User: How can a binder cover a site where exposed hydrophobic side chains lie among lysines, arginines and aspartates? My target is the putative metallo-hydrolase YflN from Bacillota, and my binder is a 91-residue helical minibinder.

Target sequence: MLKGENMEIIEGVNMLDCTEKSHVYLIRDKENILIDTGLPGEAEKILSEIKFMNIELNSIKHILLTHHDIGHVGNAKILQDETGAALWASKEDAPYIIGKKSRLGVKRIIQTFIRYKKPIINYFYNGYENIRGIRVIKTPGHTPGHVIFMYKNVLFTGDLFKIVKENIKLLPKDRNWNQYNLEKSLGLLKNLECEWICPAHGTPIMKNDIWEEFVKKY

Starting binder: SNEIERQLAPLLLELRDVIRAVGEENFSDDQRRQYRAVRKQLIILDVPNDLYNEDNADDEDEQEIYQEKAQSFDIVESLAEAFMASLRASQ

This is the structural model for those sequences.
């Protein structure tokens, strides 16, 4: 994509262009909202893209994290500091986000090489909050505290799956904290009314027959 | 999957030990670039890849996952070994 060209999902909802592997979404409403924060080292590009869109940094009032993986929390502290936004996360993922707990196995060793500034979590999702019309849905499985968001007709699905050329693919089992819980969480999707599916990895799609078949499996 | 992880853990523990022996403050500019390249690939190992496969076998997802992890491991291994060799040579 050319510099400054990002994907507009619906009016007021953009997938930022500047992040390579883990998408950051911007919701422009009465209060502007970021969903996730990208990989460490992407903060300057994220801030520059927001400014290029003629959006004041201090107009971003909320940063919503889907889960604790490095590609989603990598710039949470920097973006929080630069915008003044309130950071939201799940209570279950918070120990991982602030570095008090680590996943098991080789990921623990990998984490000794990965560095990011630890954020301050201002609010935990509790299922009763309304964040400017965004519904938060608890979907544990990929991580203990994974959540997805619904805004208008747009569903932000984090790491429930990836979408590659309109094909919906689960992540490898060893990337998931608990496969049984993931599949139970996928079972919630058939009950949601959405027109856009916006994953953290791959390409957003409009709802189609492939989506309808996918959600029926669970 | 476990076989790839069994190989990755000893490699990373060796890398950690070599880095400790040299000290990050003593890295050359080229060694700092090599270290950044290794860390970038470790992050990529943790992030789902973009591979698309149009084949439709039930075991296809398992084959794709194994090949993706093997390719990512090979890249990390190559970069880490070259970096460690550079660090050892500068001792």
């Amino acid at each position: 994509m050319l510099k400054g060209e990002n994907m507009e999902i619906i009016e007021g909802v953009n997938m930022l262009d500047c992040t390579e592997k883990s998408h950051v979404y911007l919701i422009r409403d009465k209060e502007n909202i970021l969903i996730d924060t990208g990989l460490p080292g992407e903060a300057e590009k994220i801030l520059s893209e927001i400014k290029f869109m003629n959006i004041e940094l201090n107009s971003i009032k909320h940063i919503l994290l889907t889960h604790h993986d490095i590609g989603h929390v990598g710039n949470a502290k920097i973006l929080q500091d630069e915008t003044g936004a309130a950071l939201w996360a799940s209570k279950e993922d918070a120990p991982y986000i602030i570095g008090k707990k680590s996943r098991l196995g080789v990921k623990r060793i990998i984490q000794t090489f990965i560095r990011y500034k630890k954020p301050i979590i201002n609010y935990f999702y509790n299922g009763y909050e309304n964040i400017r019309g965004i519904r938060v849905i608890k979907t544990p499985g990929h991580t203990p505290g994974h959540v997805i968001f619904m805004y208008k007709n747009v569903l932000f699905t984090g790491d429930l799956f990836k979408i590659v050329k309109e094909n919906i693919k689960l992540l490898p089992k060893d990337r998931n904290w608990n496969q049984y819980n993931l599949e139970k969480s996928l079972g919630l999707l058939k009950n949601l009314e959405c027109e856009w599916i916006c994953p953290a990895h791959g390409t957003p799609i409009m709802k189609n027959d492939i989506w309808e078949e996918f959600v029926k499996k669970y | 999957s476990n076989e790839i992880e069994r190989q990755l853990a000893p490699l990373l523990l060796e890398l950690r030990d070599v880095i400790r022996a040299v000290g990050e403050e003593n890295f050359s500019d080229d060694q700092r670039r090599q270290y950044r390249a290794v860390r970038k690939q470790l992050i990529i190992l943790d992030v789902p890849n973009d591979l698309y496969n149009e084949d439709n076998a039930d075991d296809e997802d398992e084959q794709e996952i194994y090949q993706e992890k093997a390719q990512s491991f090979d890249i990390v291994e190559s970069l880490a070994e070259a970096f460690m060799a550079s660090l050892r040579a500068s001792q």

Reply: It has to bury nonpolar surface without stranding nearby charges. All structures and binding outcomes here are predictions, with no measurements behind them. Initially, binder helices 1 and 2 cover the target's Val106, Ile109, Ile110, Phe113 and Ile114, and the end of helix 2 reaches target Lys162 and His201. Each trial mutates the parent, the best design so far.

User: What do N49L, Y52L and I65L do together?

Reply: The variant scores far below the parent and has no reliable placement. In the parent, binder Asn49 makes a backbone hydrogen bond to target Lys162, binder Tyr52 rests against target Val164, and binder Ile65 lacks a steady partner. No single mutation can be blamed.

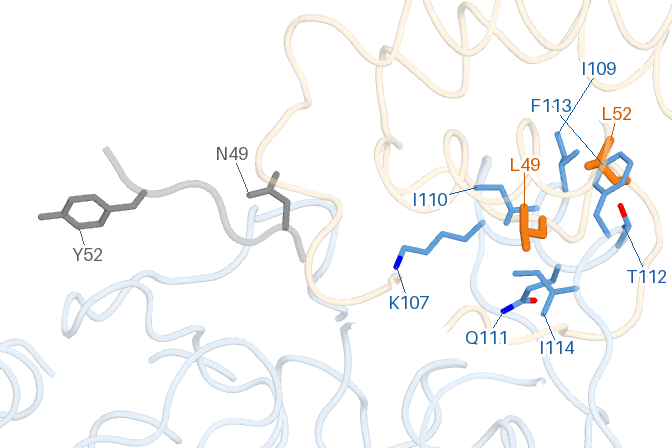
Y52L and N49L are overlaid on the parent's pose, with old side chains gray, new ones orange, and target residues, including Ile110 and Phe113, blue. Throughout, dashed lines are the polar contacts of just the one model drawn; the description keeps to bonds found in a majority of the models.

User: And S1G, at the N-terminus?

Reply: It is predicted to strengthen binding greatly, and becomes the parent. Binder Ser1 hydrogen-bonds to target Asp174, whereas glycine has no steady contact. Elsewhere, binder Asn49 switches its backbone hydrogen bond from target Lys162 to Arg175, and binder Ile43 gains target Pro40. Releasing the terminus may let the binder settle differently.

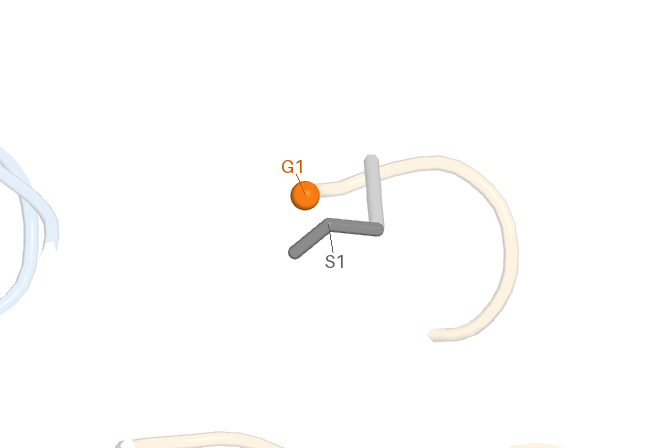
S1G is shown with the old binder laid onto the new pose and no target residue close enough to draw.

User: What about R39Q in helix 2?

Reply: This is expected to reduce affinity sharply. Binder Arg39 lies against target Phe113, close to the like charge of target Arg115. Glutamine hydrogen-bonds to the Phe113 backbone instead, but the pose shifts, separating binder Asn49 from target Arg175 and binder Asp50 from target Lys107. Those losses may outweigh the relief from repulsion.

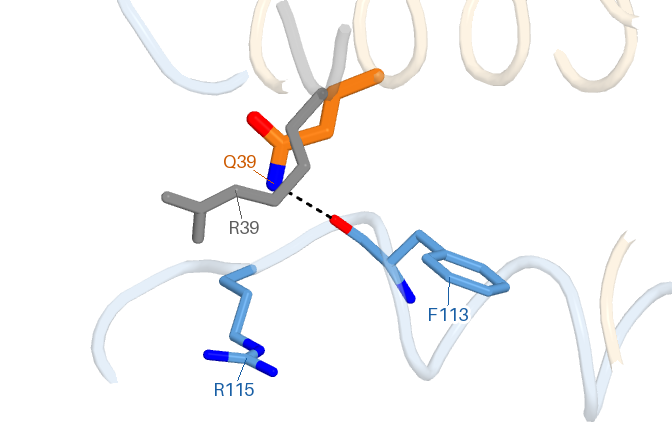
R39Q is shown beside target Phe113 and Arg115.

User: How does N2F fare?

Reply: It scores far below the parent. Binder Asn2, in the terminal loop, grazes target Asp174 and Arg175, while phenylalanine finds no steady partner. The bond from binder Asn49 to Arg175 again disappears, which may contribute.

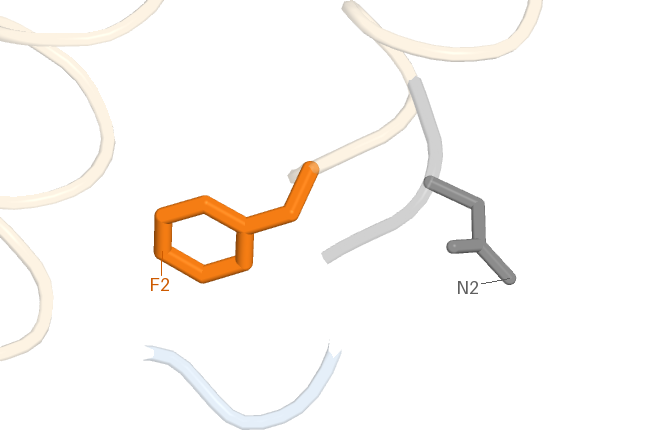
N2F appears with the old binder laid onto the new pose and no target residue within drawing range.

User: What happens with Y52V, in the loop after helix 2?

Reply: The variant is predicted to bind much more weakly. A glancing contact with target Pro172 gives way to one with Val164. The pose shifts, and binder Glu5 and Asn49 both lose target Arg175, suggesting an indirect cost.

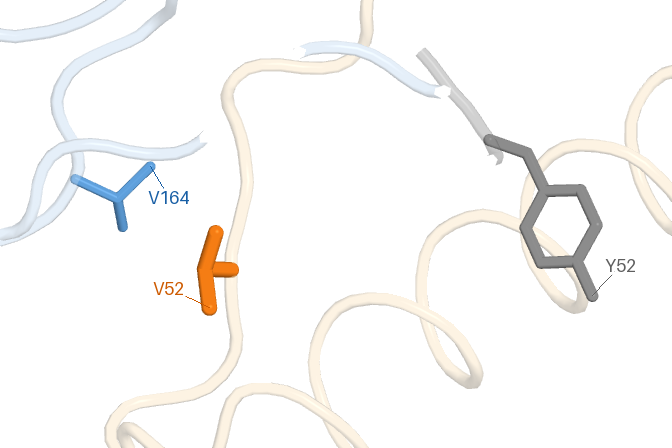
Y52V is shown near target Val164, with the old binder laid onto the new pose.

User: And E5D, A9Y and D46N?

Reply: Together they are expected to enhance affinity, and all join S1G in the parent. In helix 1, binder Ala9 only brushes target Ile109, whereas Tyr9 covers both Val106 and Ile109, plausibly burying more hydrophobic surface. Binder Asp5 loses Val106 but keeps the salt bridge to target Arg175. In helix 2, binder Asn46 trades a salt bridge with target Lys107 for contact with Ile70. The credit cannot be divided.

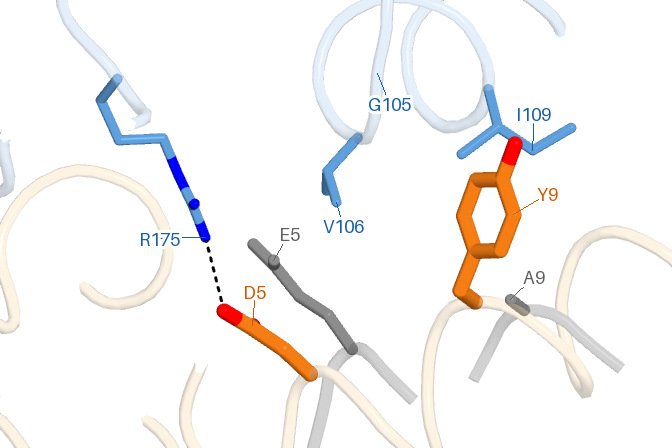
E5D and A9Y are shown with target Gly105, Val106, Ile109 and Arg175.

User: What follows from I43H, E62D and E64Y?

Reply: They are predicted to weaken binding greatly. Binder Ile43 nestles against target Leu39, Pro40 and Ile114, and the more polar histidine loses Leu39. In helix 3, binder Asp62 preserves the salt bridge to target Lys162, but binder Tyr64 forfeits the one to target Lys165. Either loss could matter.

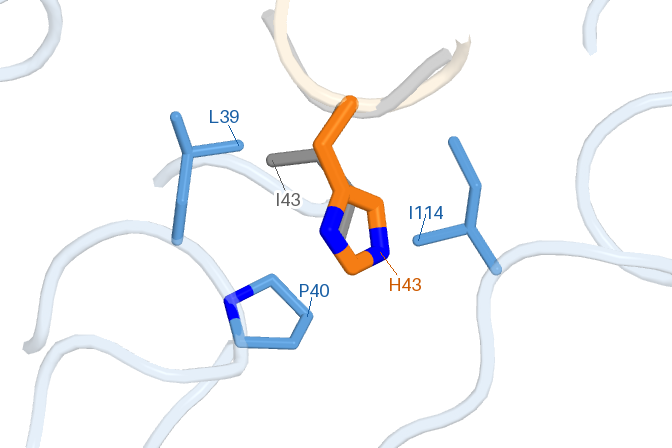
I43H is shown against target Leu39, Pro40 and Ile114.

User: How about Y9W, D50L and N53D?

Reply: This variant scores below the parent. Tryptophan keeps tyrosine's partners, but binder Leu50 cannot form aspartate's salt bridge to target Arg175. Binder Asp53 loses asparagine's hydrogen bonds to the backbone of target Leu170 and Leu171, plausibly because a carboxylate cannot donate them.

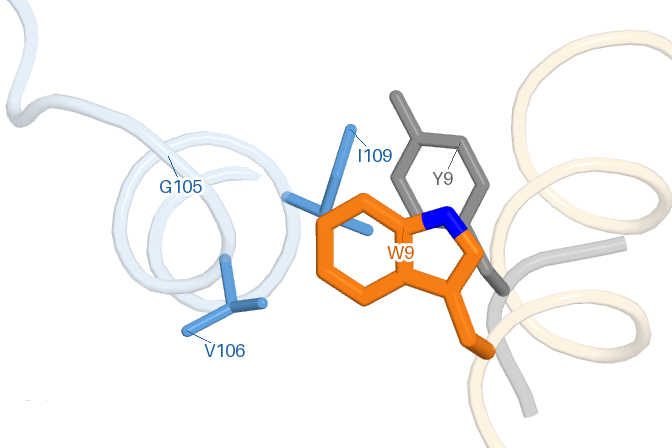
Y9W is shown beside target Gly105, Val106 and Ile109.

User: What does R39Q do in the present parent?

Reply: It scores about level with the parent and is not kept. Glutamine again bonds to the backbone of target Phe113, now without disturbing other contacts. Its earlier cost therefore seems to depend on the surrounding design.

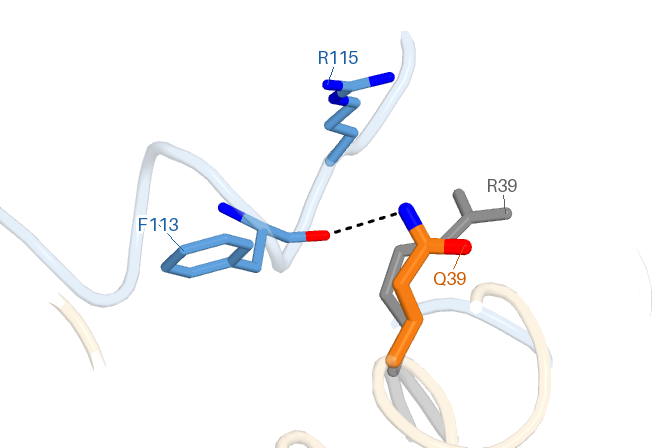
R39Q appears with target Phe113 and Arg115.

User: And Y35F, also in helix 2?

Reply: Predicted affinity is essentially unchanged, and tyrosine stays. Either ring lies against target Phe113, so the hydroxyl appears dispensable.

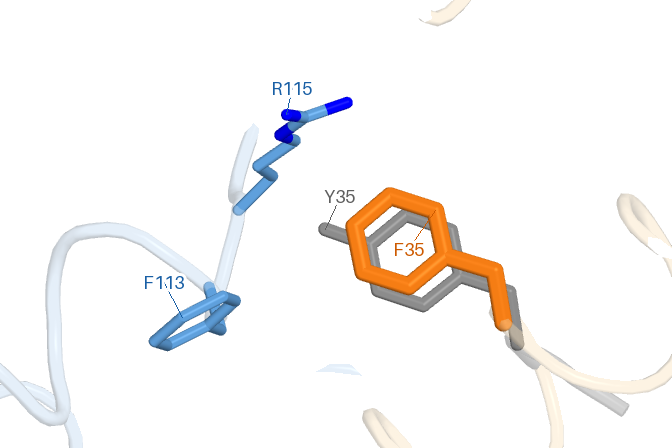
Y35F is shown near target Phe113 and Arg115.

User: What about I43Y, N49E and N53M?

Reply: The combination scores far below the parent, with no dependable pose. Tyrosine may crowd isoleucine's place beside target Leu39 and Pro40. The other mutations replace the asparagines that hydrogen-bond to target Arg175, Leu170 and Leu171, so several causes are possible.

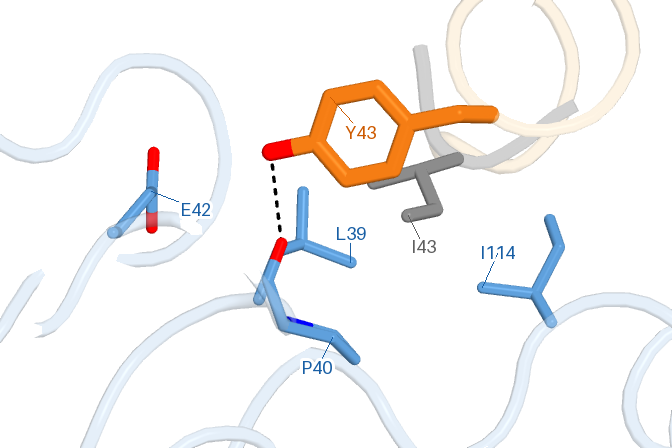
I43Y is shown with target Leu39, Pro40, Glu42 and Ile114.

User: How do L12A, L15R and E62P fare?

Reply: They are expected to reduce affinity substantially, and the binder sits differently. Binder Leu12 in helix 1 spans target Ile109, Ile110 and Phe113, while alanine meets Arg108 instead. Binder Arg15 still reaches Phe113 but brings charge to a nonpolar patch. Binder Pro62 loses the salt bridge to target Lys162 and may distort helix 3.

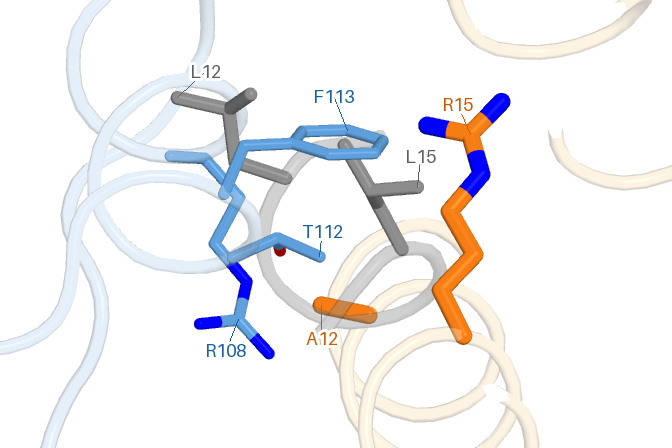
L12A and L15R appear with target Arg108, Thr112 and Phe113, the old binder laid onto the new pose.

User: And R39K, N53D and I65F?

Reply: This design is predicted to bind far more weakly. Binder Lys39 retains target Phe113, but binder Asp53 again loses the backbone bonds. Binder Phe65 only skims target Pro172, whereas isoleucine rests on Lys162. The pose also shifts, parting binder Asn49 from target Arg175 and binder Glu24 from target Arg115, so the cost may be widely spread.

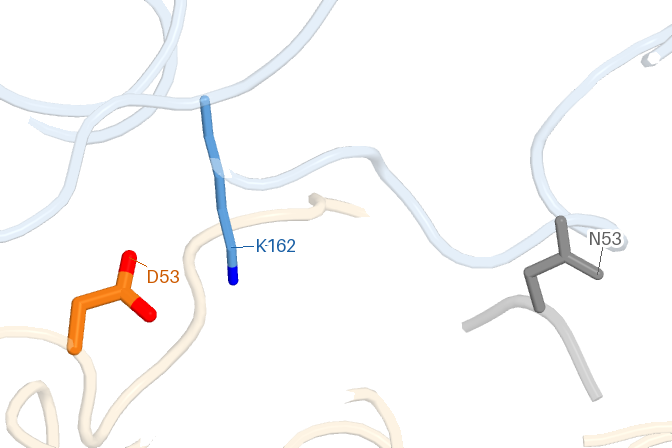
N53D is shown with target Lys162, the old binder laid onto the new pose.

User: What do L8Q, E62D and E64L give?

Reply: They score far below the parent, and the binding mode is uncertain. Binder Leu8 only grazes target Ile110 in the parent, while binder Glu62 and Glu64 pair with target Lys162 and Lys165. Shortening one acid and removing the other may undermine that pairing, though glutamine could also unsettle helix 1.

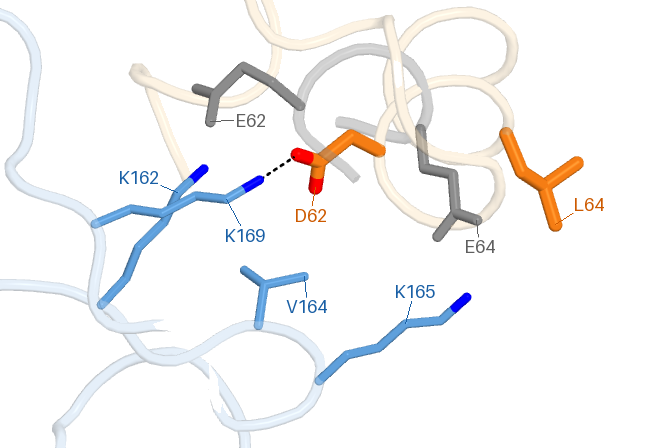
E62D and E64L are shown with target Lys162, Val164, Lys165 and Lys169.

User: What about L12T, I43L and L51N?

Reply: These are predicted to weaken binding markedly. Binder Leu43 keeps isoleucine's partners, but binder Thr12 loses target Ile110. At the end of helix 2, binder Asn51 keeps the backbone bond to target Lys162 while losing leucine's packing against Lys162 and His201. Reduced nonpolar coverage is a plausible cause.

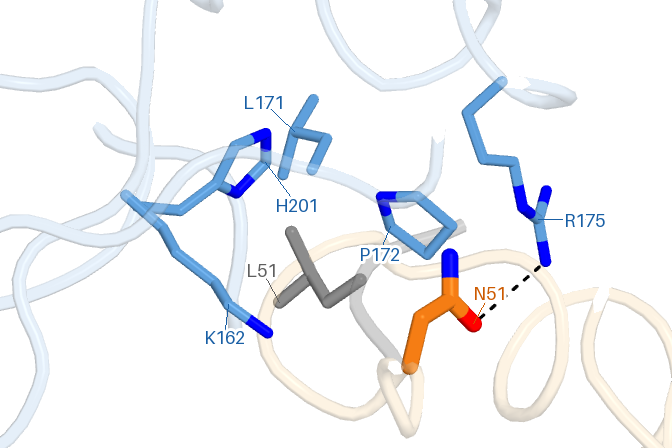
L51N appears among target Lys162, Leu171, Pro172, Arg175 and His201.

User: And K69Q alone, in helix 3?

Reply: It is expected to reduce affinity greatly. Binder Lys69 sits near the like charge of target Arg175, and glutamine has no steady contact, so local chemistry does not explain the result. Binder Asn49 and Leu51 lose their backbone bonds to the target, suggesting an indirect effect.

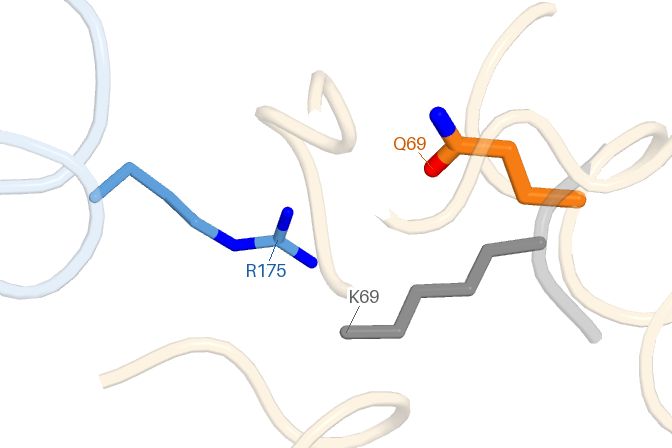
K69Q is shown near target Arg175.

User: What happens with L42E, E62I and E68R?

Reply: The variant scores far below the parent and cannot be placed reliably. Binder Leu42 lies against target Phe113 and Ile114, where burying a carboxylate is probably costly. The other mutations remove the acids paired with target Lys162 and Lys21, and arginine may repel the latter.

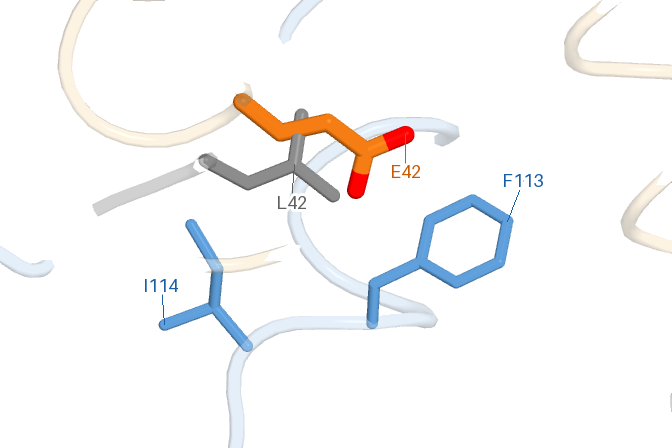
L42E is overlaid on the parent's pose beside target Phe113 and Ile114.

User: And L51P, E64R and E68L?

Reply: This variant is predicted to bind much more weakly, and no convincing pose emerges. Proline may distort the backbone where binder Leu51 bonds to target Lys162. The accompanying mutations reverse the charge facing target Lys165 and remove the acid facing Lys21.

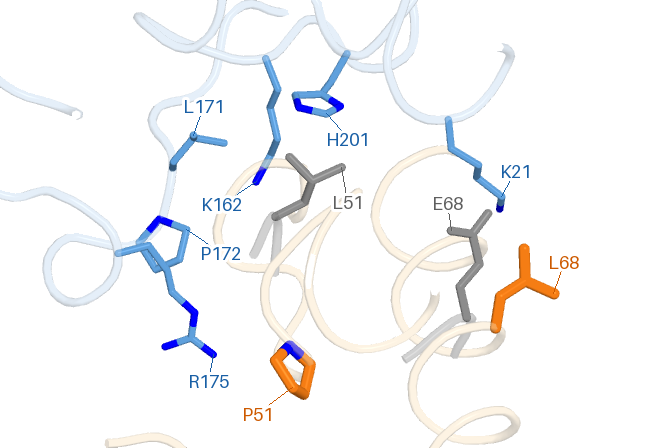
L51P and E68L are overlaid on the parent's pose with target residues including Lys21, Lys162 and His201.

User: Which design is best overall?

Reply: The one carrying S1G, E5D, A9Y and D46N. It scores far above the start, and its interface is confidently predicted.

Final sequence: GNEIDRQLYPLLLELRDVIRAVGEENFSDDQRRQYRAVRKQLIILNVPNDLYNEDNADDEDEQEIYQEKAQSFDIVESLAEAFMASLRASQ

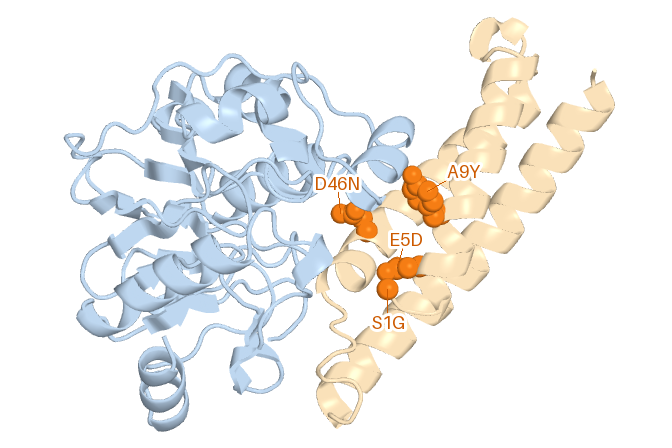
The whole final complex shows the target in pale blue and the binder in pale orange, with side chains that differ from the start as orange spheres.

User: What does this target want from a binder?

Reply: The predictions favor nonpolar and aromatic side chains over the target's Val106 to Ile114 patch, supplied by binder Tyr9, Leu12, Leu15, Leu42 and Ile43, with tyrosine or phenylalanine at 35. Nearby, they favor binder Leu51 against target Lys162 and His201, binder Asn49 bonded to target Arg175, and binder Asn53 bonded to the target backbone. Acids at binder positions 5, 50, 62, 64 and 68 complement the target's arginine and lysines.

Single mutations support glycine at binder position 1 and keeping Asn2, Tyr52 and Lys69, while most other preferences are inferred from grouped mutations. The predictions argue against shrinking or charging the hydrophobic contacts, putting aspartate at binder position 53, stripping acids from helix 3, or relieving a local repulsion at the expense of hydrogen bonds elsewhere.